The target was a bacterial DUF3846 domain-containing protein.

Target sequence: MKVIYIEGNDSEPVVKDIKGDLAELQSLVGGYIQVIYYHDVAIVCNEDGKFLELKPNRLIIDRDRNLYDIICGPMLVTSQIEDGSLTEEQIEKWKYVFS

Starting antibody Fv, with heavy (H:) and light (L:) chains each numbered sequentially and target residues left unprefixed: VH: QVQLVQSGAEVKKPGASVKVSCKASGYTFTNEVMHWVRQAPGQGLEWMGNIKLNNGDTNYAEKFKNRVTMTRDTSISTAYMELSRLRSDDTAVYYCARYRSSRGGTYWGQGTLVTVSS VL: DIVMTQSPLSLPVTPGEPASISCRSSQNNKYLQLLAVYEWYLQKPGQSPQLLIYKVSNRASGVPDRFSGSGSGTDFTLKISRVEAEDVGVYYCFQYYSYRVTFGQGTKVEIK

Modelled complex:
């Protein structure tokens, strides 16, 4: 499945082709995962990122432009559609949004 | 499973020091932070500080920073809290605790009663 | 310094009735509010505190579904839909940020 991987705040979003099983997802984020649903994507990140004091990576803004959440540590952007693989349109949009 | 076992109750005179131990069993080699919290009789929980078990770095609450020392011995999976220049209002149950999400486990020691009486 | 303010501090309840406990953080910076971790602990008589709710609204393992947490920003609530005799004890809200912990004053829940 095609996803976007963002290692840290100073990292550019990169497209990765992954299997997407739980073990791989946990390895990429460095711990147990949580899923945050945001527009047409699902963001996968460390469920304890704030408690472990992992570095802030990206901000999540709600529909009213209010700060809704902060993602800490490495993160993945996946699709909410079918197998979680991003479409080319989603890749273009979300690489830009999280640039 | 992590289990935290603390040293036994102590009776001290004002001006003395006390050193409470907290031994972890089932410990893993992840980066862990051990917290110390006390509770005076009939009172709420009061955070004293913490220690990072991998490197010994400490963070102390302002109220205690001049009287508390937190250490660890990783070879026996044991953390220590020493409180000096004891006063009668230091009479409390002293807990060690490891805070994590429920999936990673949150664990508290059984508590150590320290009584300071003149 | 951050203060966690609980209300009420004493809560006598009749078994089978609901209970609600409020907690407010003194943190006024929205970014720092979102970096903090918010939890609820229960200390039953003669026991060490135990985790009840983590990350605002998630029940810890083994916690009955009559317990629920909610809130955002600076205002958080713990609800018990039907209080049972085993629910007596002192409830603490908890904030973790930058390796520091702050507890609320505690709410004593007791059967009247």
């Amino acid at each position: 499945m095609k996803v976007i991987y963002i290692e840290g705040n100073d990292s550019e979003p990169v497209v990765k082709d992954i299997k997407g099983d739980l073990a791989e997802l946990q390895s990429l984020v460095g711990g147990y995962i949580q899923v945050i649903y945001y527009h047409d994507v699902a963001i996968v990140c460390n469920e304890d990122g704030k408690f472990l004091e992992l570095k802030p990576n990206r901000l999540i803004i709600d529909r009213d432009r209010n700060l809704y959440d902060i993602i800490c540590g490495p993160m993945l952007v996946t699709s909410q559609i079918e197998d979680g693989s991003l479409t080319e349109e989603q890749i273009e949009k979300w690489k830009y949004v999280f640039s | 499973q992590v289990q935290l076992v603390q040293s036994g109750a102590e009776v001290k005179k004002p001006g003395a020091s006390v050193k409470v131990s907290c031994k972890a069993s089932g410990y893993t080699f992840t980066n862990e932070v051990m917290h110390w919290v006390r509770q005076a009789p009939g009172q709420g929980l009061e955070w004293m500080g913490n220690i990072k078990l991998n490197n010994g770095d400490t963070n102390y609450a302002e109220k205690f920073k001049n009287r508390v020392t937190m250490t660890r011995d990783t070879s026996i999976s044991t953390a220590y809290m020493e409180l000096s220049r004891l006063r009668s209002d230091d009479t409390a149950v002293y807990y060690c605790a490891r805070y994590r999400s429920s999936r990673g486990g949150t664990y508290w020691g059984q508590g150590t009663l320290v009584t300071v009486s003149s | 310094d951050i203060v966690m303010t609980q209300s009420p501090l004493s809560l006598p309840v009749t078994p089978g009735e609901p209970a609600s406990i409020s907690c407010r953080s003194s943190q006024n910076n929205k970014y720092l509010q979102l970096l903090a971790v918010y939890e609820w602990y229960l200390q039953k008589p003669g026991q060490s505190p135990q985790l009840l709710i983590y990350k605002v609204s998630n029940r810890a393992s083994g916690v009955p579904d009559r317990f629920s947490g909610s809130g955002s920003g600076t205002d958080f609530t713990l609800k018990i839909s039907r209080v049972e005799a085993e629910d007596v004890g002192v409830y603490y809200c908890f904030q973790y940020y930058s390796y520091r912990v702050t507890f609320g004053q505690g709410t004593k829940v007791e059967i009247k």

All structures and binding outcomes here came from computed models of the complex and their interfaces, not from measurement.

The first design combined H:Y99F, H:S101Y, H:R103A and L:Y96F. Both original tyrosines rested on the target's F51, H:S101 hydrogen-bonded to D48, and H:R103 lay against Y32 and formed a salt bridge with E47. The variant was predicted to bind more tightly than the starting antibody and became the current lead. Both phenylalanines stayed on F51, with L:F96 also reaching E53, while H:A103 kept only Y32. H:Y101 spread across E47, D48 and F51 and bonded to D48 through its backbone, and its neighbors H:R100 and H:S102 joined the interface. Broader packing probably outweighed the lost salt bridge, though no single replacement could be credited.

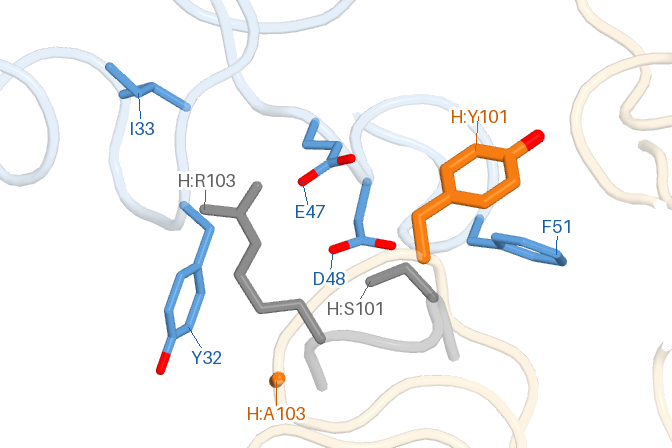
H:S101Y and H:R103A beside Y32, E47, D48 and F51, with old side chains gray, new ones orange and target residues blue. In every panel, a dashed line is a polar contact in that particular model; some don't hold up in repeat predictions, and the text doesn't count them.

Next came H:Y101N, replacing the CDR-H3 ring that covered E47, D48 and F51. The modelled result was a loss of binding relative to the current lead. Asparagine kept F51 and the backbone bond to D48 but no longer packed against the two acidic residues, and H:S102 lost its hold on Y32 and D48. The large ring seemed to support the neighboring loop as well as make contacts of its own.

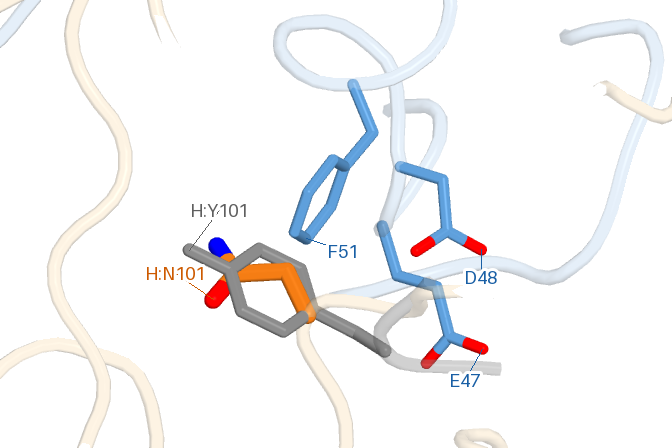
H:Y101N near E47, D48 and F51.

L:F96L replaced the CDR-L3 phenylalanine lying against F51 and E53. According to the prediction, this made the binder far worse at holding the target. Leucine still touched F51 but missed E53, and the backbone hydrogen bonds from L:S98 and L:Y99 to E53 disappeared. Being hydrophobic was apparently not enough here, and a flat ring may have been needed to seat the loop.

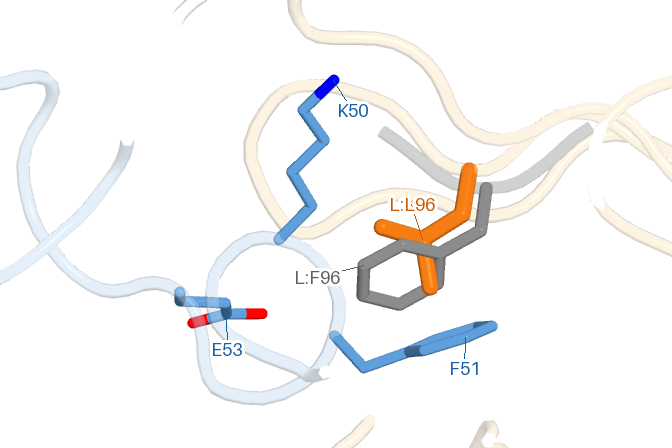
L:F96L near K50, F51 and E53.

H:Y101G, L:F96Y and L:S98N were tried together. The old residues supplied the ring over E47, D48 and F51, the ring against F51 and E53, and a backbone bond to E53, respectively. This combination brought a predicted decline in binding. Both light-chain replacements preserved their contacts, but glycine only grazed D48 and F51, and H:R100 and H:S102 lost contacts too. Removal of the heavy-chain ring was the likeliest cause, although this design did not isolate it.

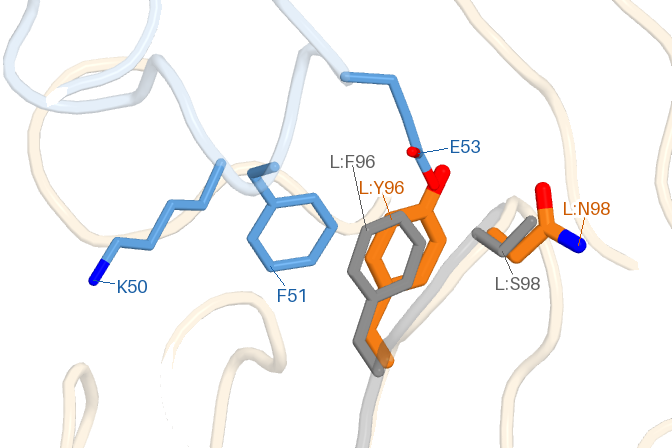
L:F96Y and L:S98N near K50, F51 and E53.

H:F99D put a carboxylate in place of a ring that packed against F51. The computed verdict was a much looser binder than the current lead. Aspartate found no stable contact, and the antibody adopted a different pose. A negative charge was probably ill suited to a spot beside a nonpolar ring, on a surface that already carried several acidic residues.

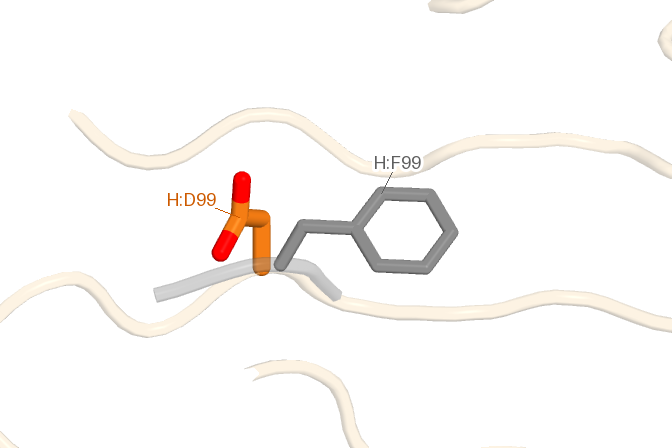
H:F99D, with the earlier binder overlaid on the variant's pose and no target residue near enough to draw.

In CDR-L1, L:L34T replaced a leucine that touched L67, Y68, D69 and I70 and bonded through its backbone to K50. The variant was expected to bind more tightly and became the current lead. Threonine gave up Y68 but kept the rest, while L:V37 regained a contact with K50 lost in the first design. The smaller side chain may have let the loop settle more comfortably, though the contacts alone did not clearly explain the gain.

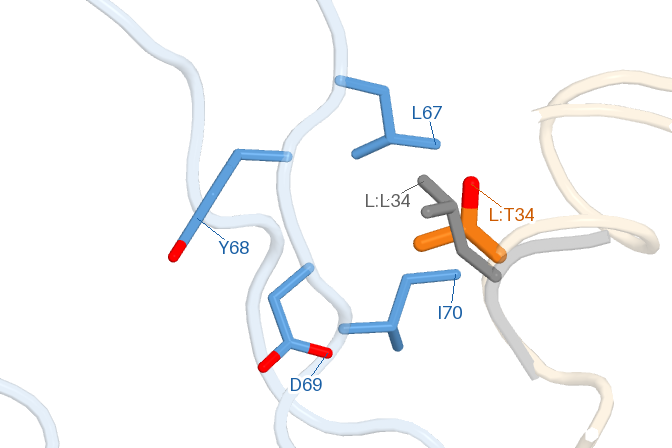
L:L34T beside L67, Y68, D69 and I70.

H:Y101R exchanged the tyrosine, which in this lead packed on E47 and F51 and bonded through its backbone to D48, for a positive side chain. The predicted result was weaker binding. Arginine preserved those contacts but formed no salt bridge, and the existing one between L:K55 and E47 was lost. Nearby acidic residues thus did not guarantee a reward for positive charge, and a flexible chain probably fitted less well than a rigid ring.

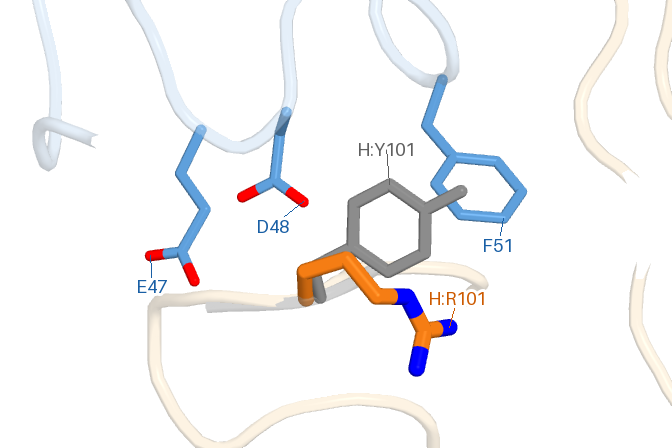
H:Y101R near E47, D48 and F51.

Another design combined H:Y101S, H:A103R, L:F96Y and L:Y99G. The outgoing heavy-chain residues touched E47, D48, F51 and Y32, while L:F96 lay on F51 and E53, and L:Y99 packed against and bonded to E53. The prediction left this binder far worse at holding the target. Polar contacts abounded: H:S101 bonded to E47 and D48, H:R103 paired with E47, and L:Y96 bonded to F51 and E53. L:G99 kept the backbone bond, but H:S102 lost Y32 and D48. Since polar groups give up water to form such bonds, these may have been poor compensation for lost packing.

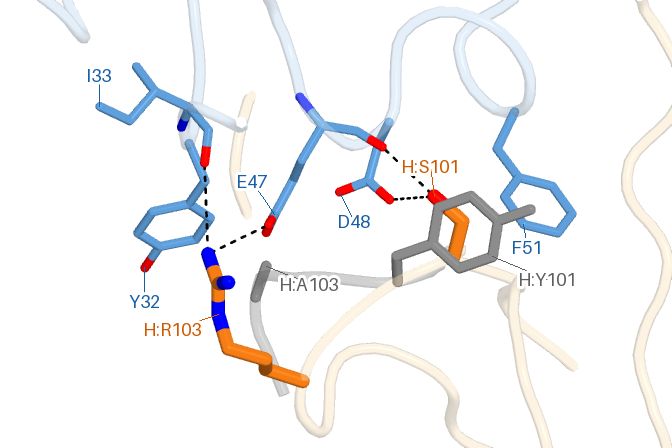
H:Y101S and H:A103R near Y32, I33, E47, D48 and F51.

L:S98L enlarged a serine that by now only brushed E53. Introducing it gave a decline in modelled binding. Leucine made no lasting contact with the target, and L:L35 lost its packing against P56. The extra nonpolar bulk seemingly had nothing to cover.

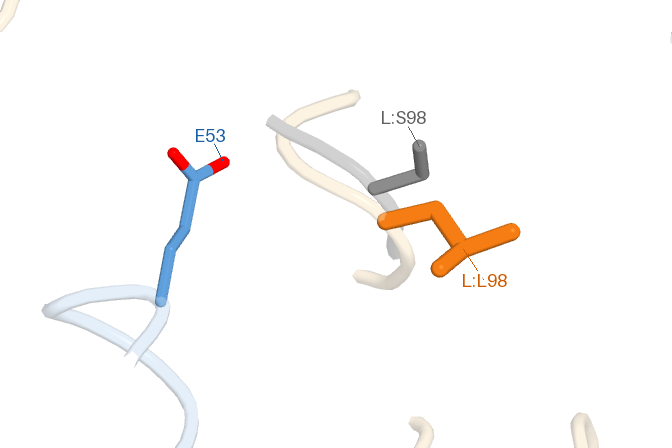
L:S98L near E53.

H:F99H, H:R100F, H:A103K and L:Y97H came as a set. H:F99 had rested on F51, H:R100 had touched L52 and formed a salt bridge with D48, H:A103 had met Y32, and L:Y97 had skimmed E53. The computed outcome was a looser binder than the current lead. In a changed pose, H:H99 and H:F100 had no stable partners, L:H97 grazed the target's Y37, and H:K103 touched E47 and paired with D48. Losing two CDR-H3 anchors together plausibly undid the original arrangement.

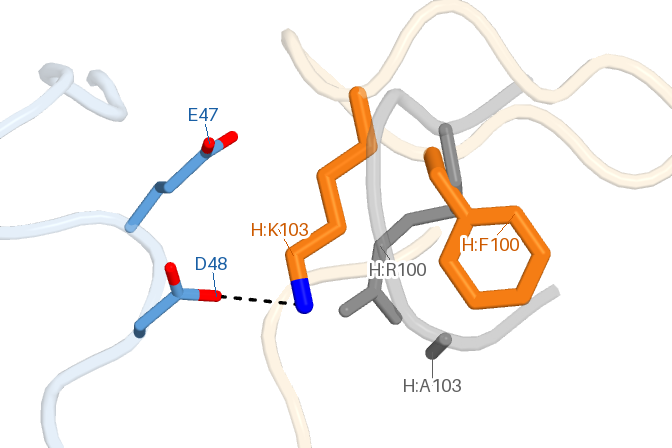
H:R100F and H:A103K near E47 and D48, with the earlier binder overlaid on the variant's pose.

The next design carried H:F99L, H:Y101D, L:L35I and L:V37M. All four original residues packed on the target: H:F99 on F51, H:Y101 on E47 and F51, L:L35 on P56 and I70, and L:V37 on K50 and F51. The variant was predicted to bind far less tightly. No reliable pose emerged, so new contacts could not be read. Altering three neighbors of F51 while placing an acid near E47 and D48 offered a plausible explanation, but the blame could not be divided.

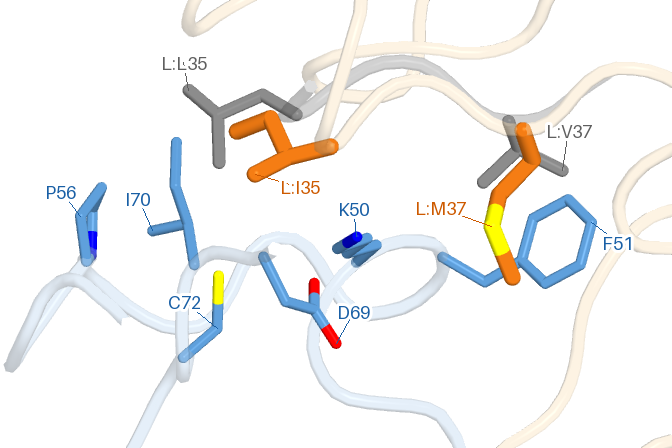
L:L35I and L:V37M near K50, F51, P56 and I70, with the variant overlaid on the earlier design's pose.

L:T34Y, L:E39W, L:S98H and L:Y99K were confined to the light chain. L:T34 had bonded to K50 and touched L67, D69 and I70, L:E39 and L:S98 had lightly met F51 and E53 respectively, and L:Y99 had packed against and bonded to E53. The modelled result was a large loss of binding, with no trustworthy placement of the antibody. Three of the replacements added bulky rings, so crowding was a possible but unconfirmed cause.

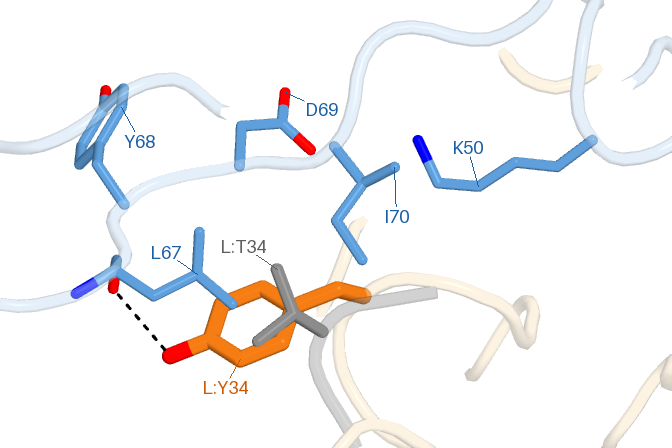
L:T34Y beside K50, L67, Y68, D69 and I70.

H:V33N, L:Y38F and L:Y99G followed. Neither H:V33 nor L:Y38 had a steady target contact, whereas L:Y99 met E53 through both packing and a backbone bond. According to the prediction, this binder held the target better, and it became the current lead. H:N33 added a hydrogen bond from CDR-H1 to E53, L:G99 retained the backbone bond, and L:F38 still made no stable contact. An amide donor suited the E53 carboxylate and may have driven the gain, but the three replacements were not separated.

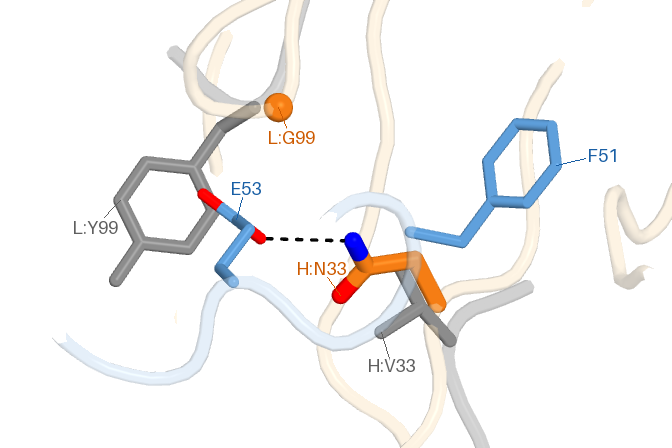
L:Y99G and H:V33N near F51 and E53.

L:S98L was then tested on this lead, where the serine again made only glancing contact with E53. Introducing it lowered predicted binding. Leucine merely brushed E53, and H:Y101 lost its packing on D48. The contacts gave no clear mechanism, but in both backgrounds the larger side chain gained nothing useful.

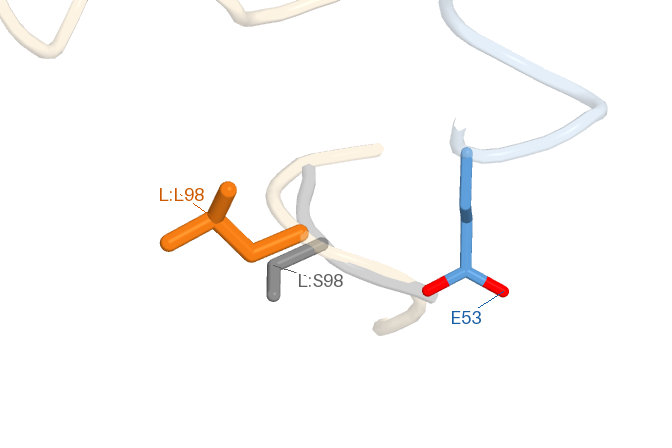
L:S98L beside E53.

H:Y101S alone returned the tyrosine spanning E47, D48 and F51 to its starting identity. The computed verdict was a far looser binder. Serine kept F51 and the backbone bond to D48 but lost the packing on both acidic residues. Nearby, H:S102 left Y32, H:R100 moved from L52 toward Y32 and E47, and H:N33 traded E53 for the backbone of F51. This single replacement gave the clearest sign that the ring helped organize the surrounding interface.

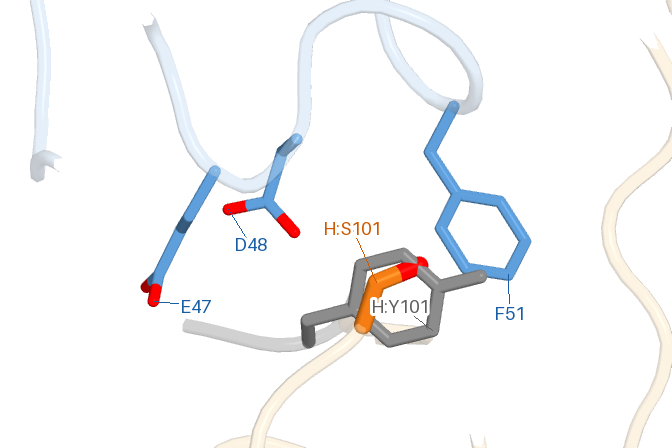
H:Y101S near E47, D48 and F51.

H:Y101S, H:A103R, L:F96Y and L:G99Y restored four starting residues at once. Those replaced had covered E47, D48 and F51, touched Y32, packed on F51 and E53, and bonded to E53, respectively. The variant was expected to bind much less tightly than the current lead. The pose shifted, leaving H:S101 and L:Y96 without stable contacts and L:Y99 grazing Q34 and D69. H:R103 paired with D48, but a salt bridge again seemed unable to make up for lost aromatic packing.

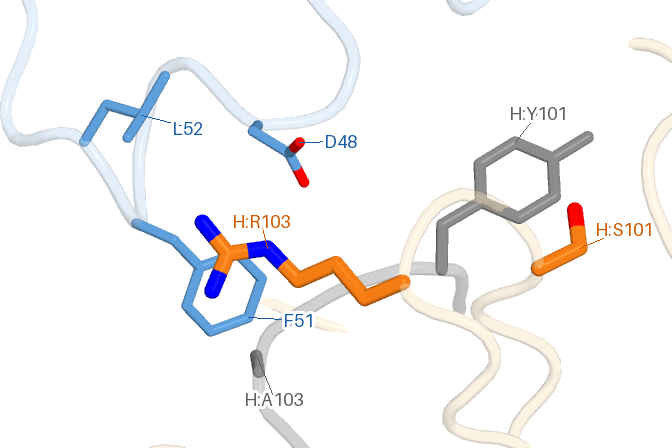
H:Y101S and H:A103R near D48, F51 and L52, with the earlier binder overlaid on the variant's pose.

Another combination was H:R100K, L:Y31D, L:L35I and L:F96A. H:R100 had paired with D48 and touched L52, L:Y31 had covered L59, L67 and I70, L:L35 had met P56 and I70, and L:F96 had rested on F51 and E53. The predicted result was a large loss of binding, and the complex could not be modelled with confidence. Stripping rings from two separate nonpolar patches was a likely contributor, in keeping with the earlier cost of L:F96L.

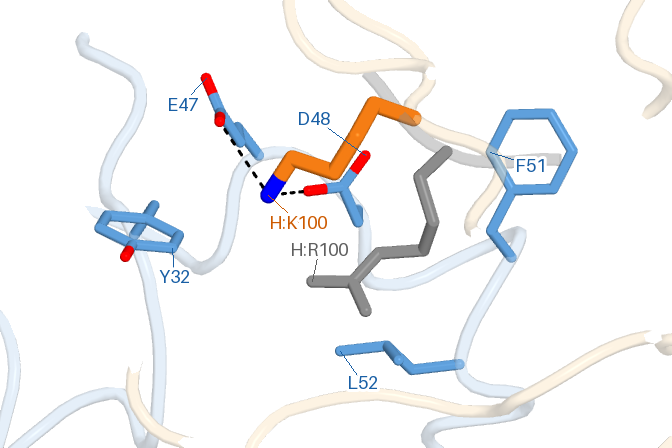
H:R100K near Y32, E47, D48, F51 and L52.

H:Y101S, L:T34L and L:F96Y were also combined. They replaced the ring over E47, D48 and F51, the threonine beside L67, D69 and I70, and the ring against F51 and E53. The prediction made this binder far worse at holding the target. L:L34 regained Y68, and L:Y96 hydrogen-bonded to E53 and the F51 backbone, but H:S101 lost the packing on E47 and D48, while H:R100 and H:S102 shed contacts. H:Y101S had caused a large drop by itself, so the other two replacements could not be judged here.

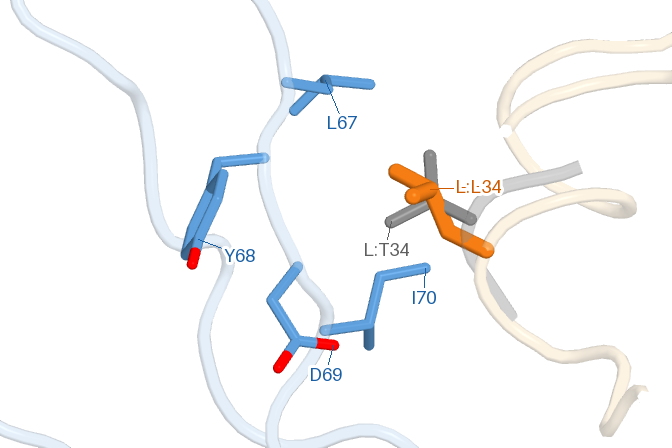
L:T34L beside L67, Y68, D69 and I70.

The best design overall carried H:V33N, H:Y99F, H:S101Y, H:R103A, L:L34T, L:Y38F, L:Y96F and L:Y99G. It had a confidently modelled interface and was predicted to bind far better than the starting antibody.

Final sequence: VH: QVQLVQSGAEVKKPGASVKVSCKASGYTFTNENMHWVRQAPGQGLEWMGNIKLNNGDTNYAEKFKNRVTMTRDTSISTAYMELSRLRSDDTAVYYCARFRYSAGGTYWGQGTLVTVSS VL: DIVMTQSPLSLPVTPGEPASISCRSSQNNKYLQTLAVFEWYLQKPGQSPQLLIYKVSNRASGVPDRFSGSGSGTDFTLKISRVEAEDVGVYYCFQFYSGRVTFGQGTKVEIK

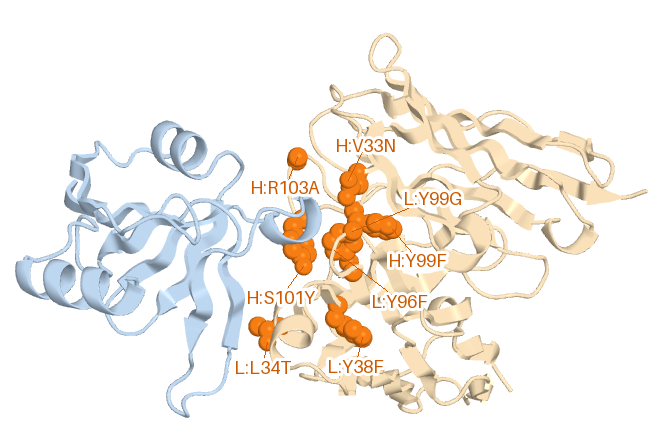
The final complex, with the target pale blue, the binder pale orange and side chains that differ from the start shown as orange spheres.

Taken together, the predictions favored aromatic packing around the target's F51, supplied by H:F99, H:Y101 and L:F96 with support from L:F94 and L:V37. Single replacements at each of the first three positions lowered predicted binding. On the patch formed by P56, L59, L67 and I70, the favored design kept the ring of L:Y31 and the aliphatic L:L35, with the compact threonine preferred to leucine at L:34.

Around that packing, the best model gave the acidic residues well-placed partners: L:K55 for E47, H:R100 and H:S102 for D48, and H:N33, H:K52 and the backbone of L:G99 for E53. It had only a small alanine at H:103, beside Y32. The predictions disfavored an acid at H:99, small polar residues or arginine at H:101, and leucine at L:96 or L:98. Above all, they argued against giving up the rings around F51 in exchange for extra hydrogen bonds or salt bridges.